Substitutions in a minibinder against an Amycolatopsis AB hydrolase-1 domain-containing protein

The target is an AB hydrolase-1 domain-containing protein from Amycolatopsis, modelled with this sequence: MLAFRETGPSGGVPVVLLHALGSNTGTWDDFAGRLARRVVAVDLPGHGDSAHVENYSLDAMADGVAELLGDEADLVGHSMGGRVAVLLAQRLPGRVRRLVVEDAGHRVHGSRPEEFAAVAGEFLGPA

The starting binder is: GVRFEADPENLSPAVRRHIARSARIAALLAEAGADALFVPPDGDEDEDPYLTARPLSVSGDRVVLRLRLFDARTGAERWSSRLTVDLP

Backbone model:
């Protein structure tokens, strides 16, 4: 099972956060602190505290994350994490409610944290 | 393809590409039951604004979406349209 950090109020549809290649759950600390939601930040395979795997494919990453999803989740993915999130939504119909895709390269959740949290928080809404 | 009710031609080519790519992804996600927000990379300008896509209907290979573009700094809606996406 992948390593993760859970913050915020217990219960409700979680917001699952997926970092970019070369990053870890720490990239989300500011964003997670701005949400009034149950947040689950995940270390993807071979990152942070998660074990290495033999093959680092989108499929392998999606498989690992799928084990942490309950009946429903909202997903936020940055760069590679966004690609994993889109794949999860396609593979698991009805289990991904809302998806935020943060494009490659620049991490807006870090460089413009107030703007990102305001727009993403409004879009995600209540649990 | 993708058909707009409101013409996006007053938007830059980069923003039009962002809309078109996002709409195709959103249509696939709508069949899976997910709403989407697309956040462009950080830059000095608002060339790639924030875009929300919500499904209005899904019928066979046809998805009707509501797309909205927002200026992230002001929260102002820059453009909104219904789009019809025909999936292969």

All structures and outcomes here are computed predictions, not measurements, and real binding may differ.

The binder bearing L37P/Y50H/R73H is predicted to form a far looser complex than the starting design, which remains the current lead. In the lead, binder Leu37 makes backbone hydrogen bonds with target Leu99 and Val101 and nestles among Val100, Val119, Ala120 and Phe123. Binder Tyr50 meets target Val119, and binder Arg73 forms a salt bridge with target Glu115. The mutant cannot be placed reliably. Proline lacks the amide hydrogen used in strand pairing, making it a suspect, but all three substitutions could contribute.

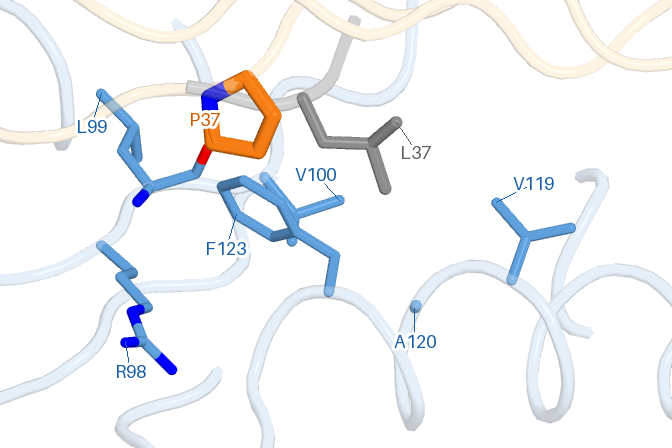
L37P overlaid on the earlier pose, with the old side chain gray, the new one orange, and target residues including Val100, Val119 and Phe123 blue. Here and below, any dashes link polar atoms that lie close in one sampled model; some don't hold up in repeat predictions, and the text doesn't count them.

D44N leaves predicted affinity about level with the current lead and is not kept. Binder Asp44, in a loop, only grazes target Arg112, and asparagine finds no lasting partner, so this charge seems dispensable.

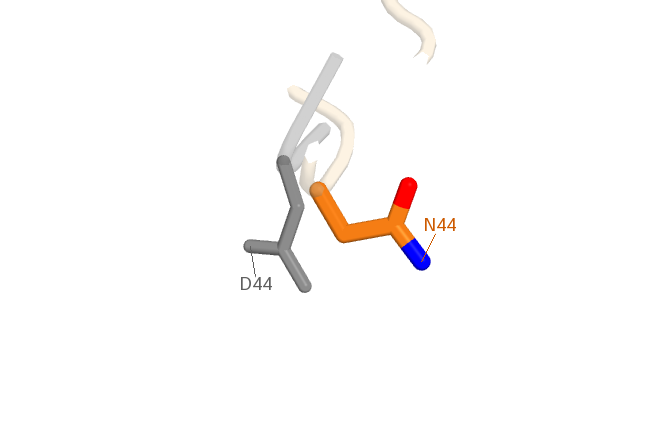
D44N, with no target residue near enough to be drawn.

L37P/P41N versus the current lead: far weaker predicted binding. Besides replacing Leu37, this mutant changes binder Pro41, a loop residue resting against target Asp103. Again no trustworthy pose emerges. The recurrence points toward L37P, although the effect of P41N is not isolated.

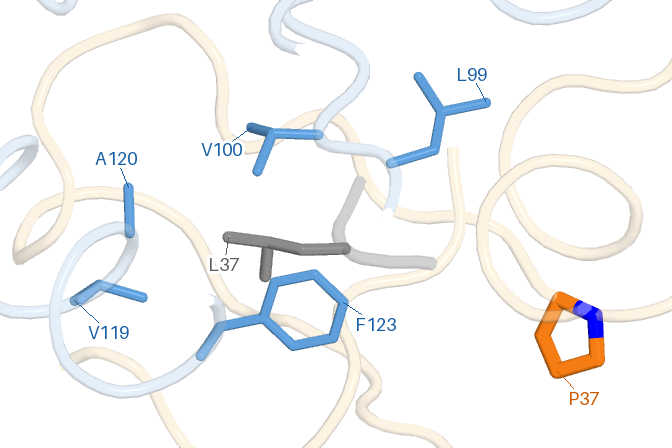
L37P overlaid on the earlier pose, beside target Leu99, Val100, Val119, Ala120 and Phe123.

For L37R, the model expects binding to fall steeply. A change at binder position 37 alone is enough to leave the pose uncertain. Arginine keeps its backbone amide hydrogen, so the likely problem is a long, charged side chain in the nonpolar pocket that leucine fills.

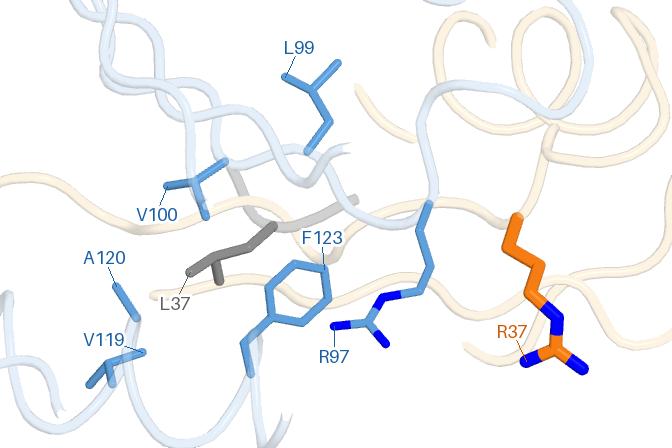
L37R overlaid on the earlier pose, among target residues including Val100, Val119, Ala120 and Phe123.

The short version for L29I/A34F: little predicted change in binding, so the lead stands. In the binder's first helix, residue 29 shifts from target Val86 and Leu99 to Ala89 and Gln90. Binder loop residue 34 keeps target Val96 and, as phenylalanine, also reaches Ala89, Arg97 and Leu99. However, backbone hydrogen bonds disappear between binder Ala32 and target Gly94, and between binder Asp35 and target Arg97 and Leu99. Gains and losses may cancel.

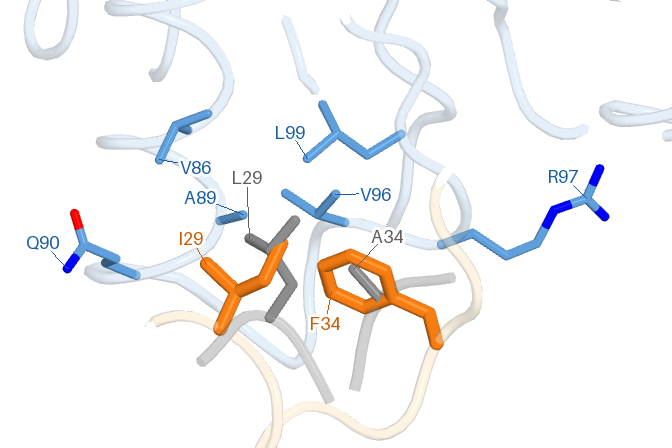
L29I/A34F with target Val86, Ala89, Gln90, Val96, Arg97 and Leu99.

With T52I, the complex is predicted to be tighter, and this mutant becomes the current lead. Thr52, on the binder's third strand, only brushes target Phe123, whereas isoleucine sits firmly against it. A larger, wholly nonpolar side chain probably covers the aromatic ring better while keeping the beta-branched shape that suits a strand.

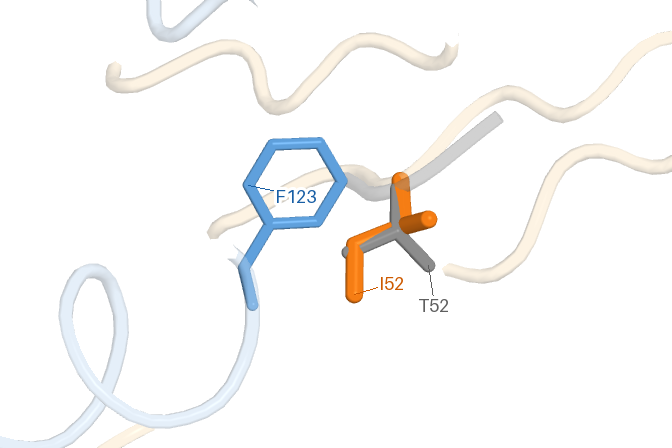
T52I beside target Phe123.

L28I/A32Y/R54E leaves predicted affinity far below the current lead's. On the binder's helix, Ile28 engages target Gln90 more fully than leucine did, and Tyr32 lies against target Ala89, Gln90 and Pro93 but lacks alanine's backbone hydrogen bond to Gly94. On the binder's third strand, residue 54 loses its faint contact with target Phe123. No single substitution can be blamed, but added packing evidently does not guarantee a better prediction.

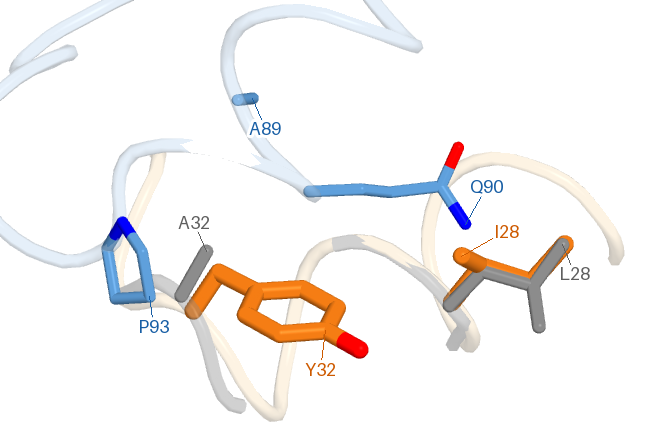
L28I/A32Y with target Ala89, Gln90 and Pro93.

V39I versus the current lead: roughly equivalent predicted binding, and it is not adopted. On the binder's second strand, either residue makes backbone hydrogen bonds with target Val101 and Asp103 and touches Glu102, Val108 and Phe116. Elsewhere, binder Tyr50 loses contact with target Glu115. The extra carbon appears to fit without adding much.

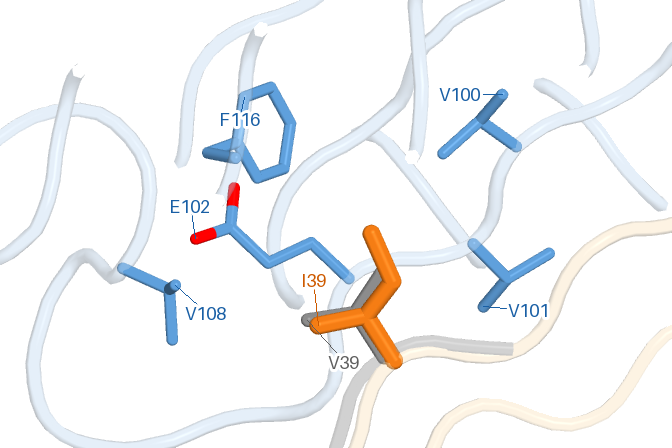
V39I with target Val100, Val101, Glu102, Val108 and Phe116.

For A34V, the model expects binding to rise, and the substitution joins T52I in the lead. Valine keeps the binder loop's contact with target Val96 and adds Arg98. Binder Leu29 moves from target Val86 and Leu99 to Ala89 and Gln90, and binder Ala32 loses its hydrogen bond to target Gly94, which is therefore probably not essential. Modest nonpolar bulk may seat this loop better.

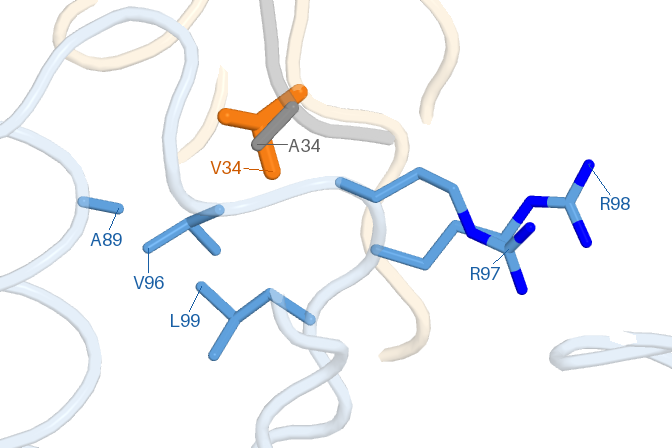
A34V with target Ala89, Val96, Arg97, Arg98 and Leu99.

In short, D35E/A36T/L83V is predicted to bind better, and all three substitutions are carried forward. Binder Glu35 preserves aspartate's backbone hydrogen bond to target Leu99 and its contact with Phe123. On the binder's second strand, Thr36 leans on target Leu99, which alanine hardly reached. Binder residue 83, on the fifth strand, has no persistent target contact in either form. Meanwhile, binder Leu29 regains target Val86 and binder Val34 loses target Val96. Threonine's packing is a plausible explanation, but its share cannot be separated out.

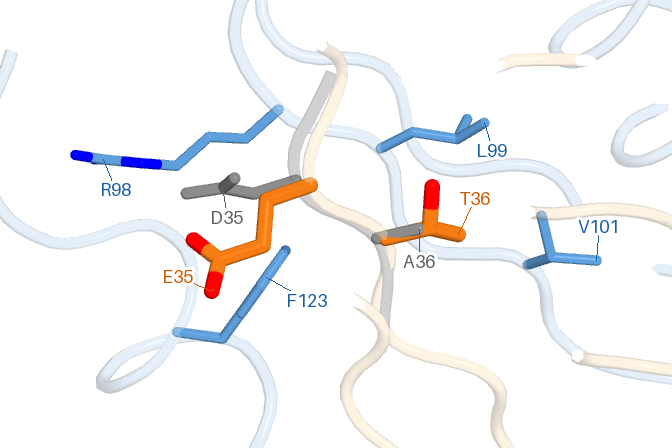
D35E/A36T with target Arg98, Leu99, Val101 and Phe123.

The binder bearing H18F/V39I is expected to form a tighter complex and takes over as the current lead. Binder helix residue 18 holds no steady contact as histidine or phenylalanine, and binder Ile39 keeps valine's partners. Binder Asp42 gains a backbone hydrogen bond with target His106, while binder Tyr50 and Phe70 let go of target Glu115 and Val119, respectively. V39I alone was neutral in an earlier background, so the gain may reflect Phe18, the pairing or the changed context. The contacts do not settle it.

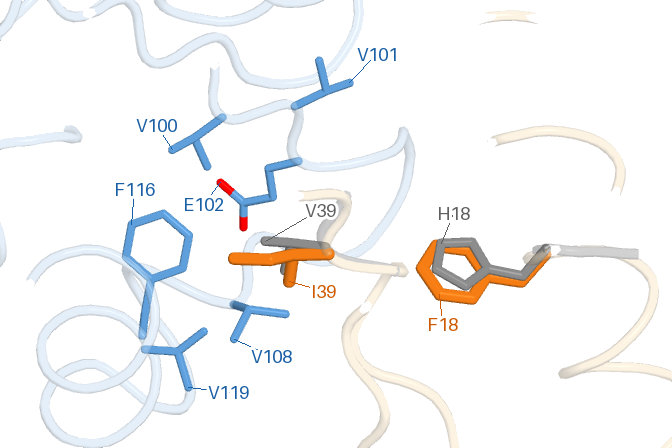
H18F/V39I with target residues including Glu102, Val108, Phe116 and Val119.

With I39H, predicted affinity is greatly diminished. Binder His39 keeps the backbone hydrogen bonds but gives up the side-chain packing with target Glu102, Val108 and Phe116. Binder Asp42 also loses its bond to target His106, and binder Ala72 its contact with target Glu115. Strand pairing alone seems insufficient: a flat, polar ring probably cannot fill a site that accepts valine and isoleucine.

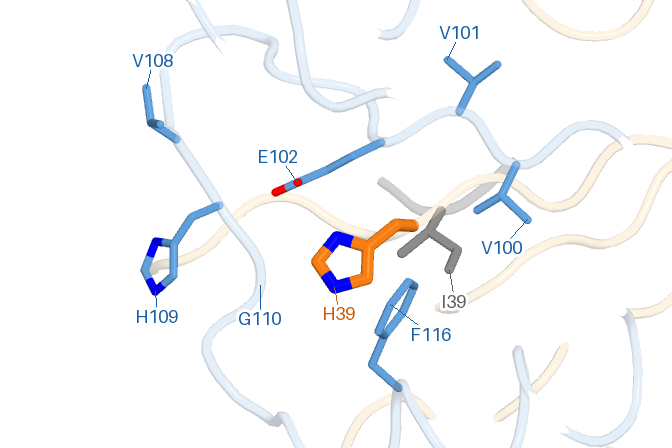
I39H with target residues including Val101, Glu102, Val108 and Phe116.

T36G/L37V versus the current lead: much weaker modelled binding. Binder Gly36 only skims target Leu99 and Phe123. Binder Val37 keeps the backbone pairing and still meets target Val100 and Phe123, but falls short of Val119 and Ala120. The helix contacts also rearrange, and binder Ile39 loses target Glu102. An underfilled pocket, a strand loosened by glycine, or both could be responsible.

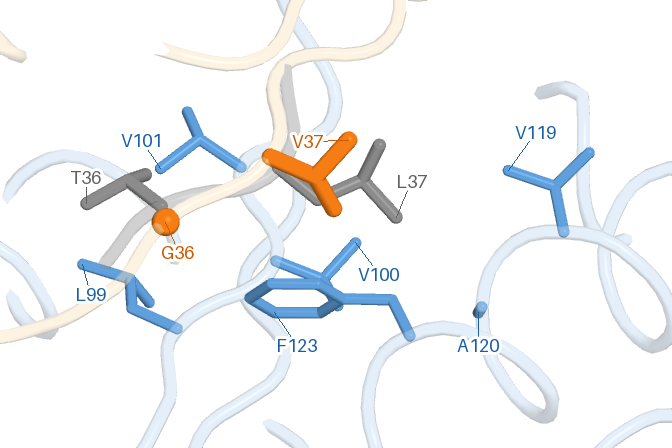
T36G/L37V with target Leu99, Val100, Val101, Val119, Ala120 and Phe123.

For P41R, the model expects binding roughly to hold, and the lead keeps proline. Binder Pro41 lies along target Asp103, Ala104 and Gly105, whereas arginine only glances off Asp103 and Ala104. Binder Asp42 also loses its hydrogen bonds to target His106 and Ser111. The contacts do not explain why these losses cost so little.

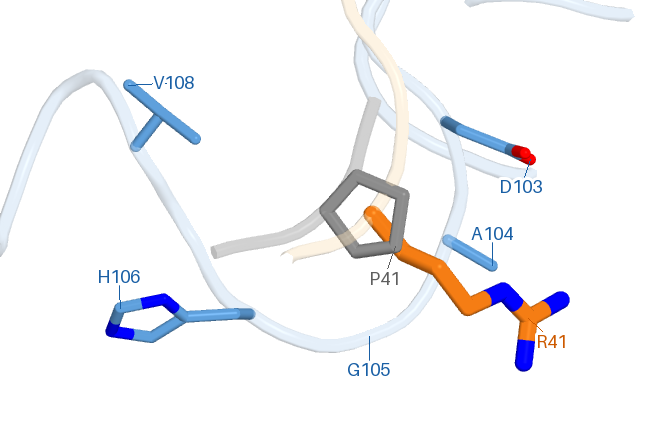
P41R with target Asp103, Ala104, Gly105, His106 and Val108.

The short version for V34S: worse predicted binding. Binder residue 34 trades packing against target Arg98 for a hydrogen bond to the backbone of Val96, and binder Glu35 gains a backbone bond with target Arg97. Farther along, binder Ile39 loses target Val108, and binder Asp42 loses its bonds to target His106 and Ser111. New hydrogen bonds must displace bonds to water, so they may not repay the lost contacts.

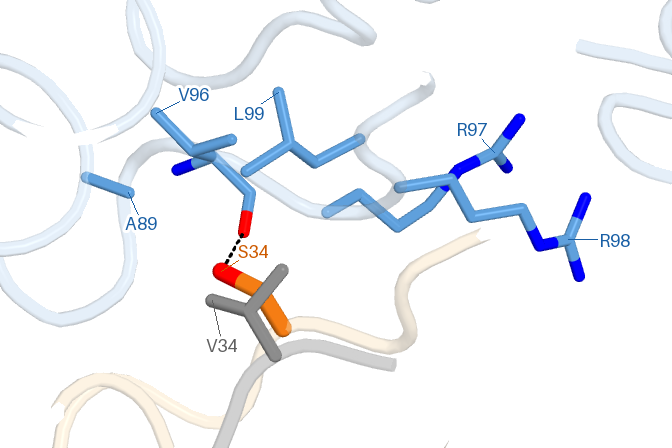
V34S with target Ala89, Val96, Arg97, Arg98 and Leu99.

With R21K, the complex is predicted to be about as tight as with the current lead, which stays unchanged. Arginine and lysine at this binder helix position each form a salt bridge with target Asp103, suggesting that either positive side chain serves.

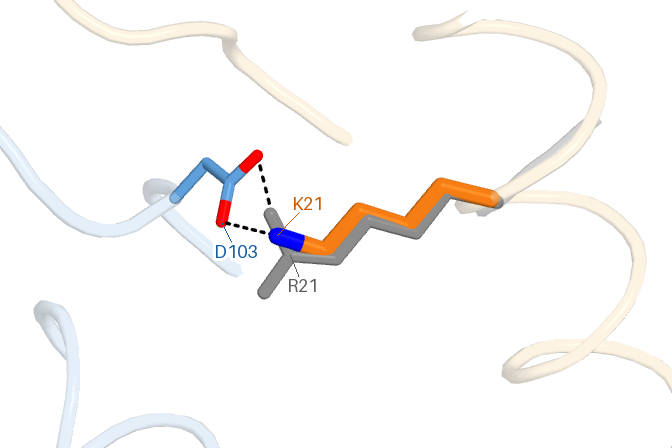
R21K beside target Asp103.

The best design overall carries H18F/A34V/D35E/A36T/V39I/T52I/L83V. It is predicted to bind far better than the starting design, with a confidently modelled interface.

Its sequence is: GVRFEADPENLSPAVRRFIARSARIAALLAEAGVETLFIPPDGDEDEDPYLIARPLSVSGDRVVLRLRLFDARTGAERWSSRVTVDLP

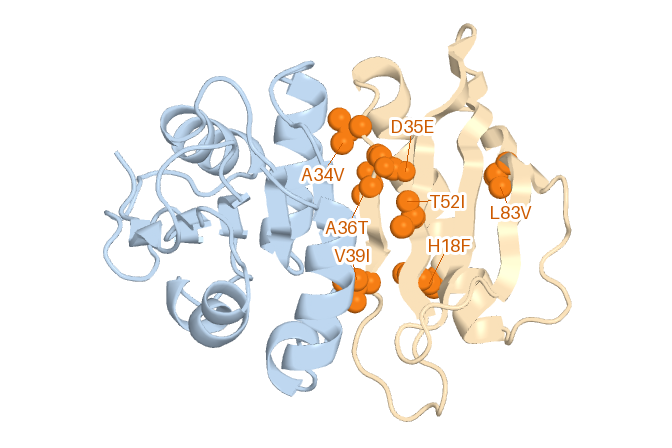
The whole final complex, with the target pale blue, the binder pale orange, and side chains that differ from the start as orange spheres.

The predictions favor a binder whose second strand pairs with the target backbone at Leu99, Val101 and Asp103, anchored by well-fitted nonpolar side chains. Binder position 37 does best as leucine, reaching target Val100, Val119, Ala120 and Phe123. Binder position 39 takes valine or isoleucine against target Val108 and Phe116. Around this core, the model prefers binder Ile52 against target Phe123 and binder Val34 against target Arg98. Binder Phe18, Glu35, Thr36 and Val83 are supported only as parts of combinations, while positions 21, 41 and 44 tolerate the single substitutions tried.

The predictions argue against arginine at binder position 37, histidine at 39 and serine at 34. Proline or valine at 37 and glycine at 36 also look risky, as does L28I/A32Y/R54E, although these appear only in combined mutants.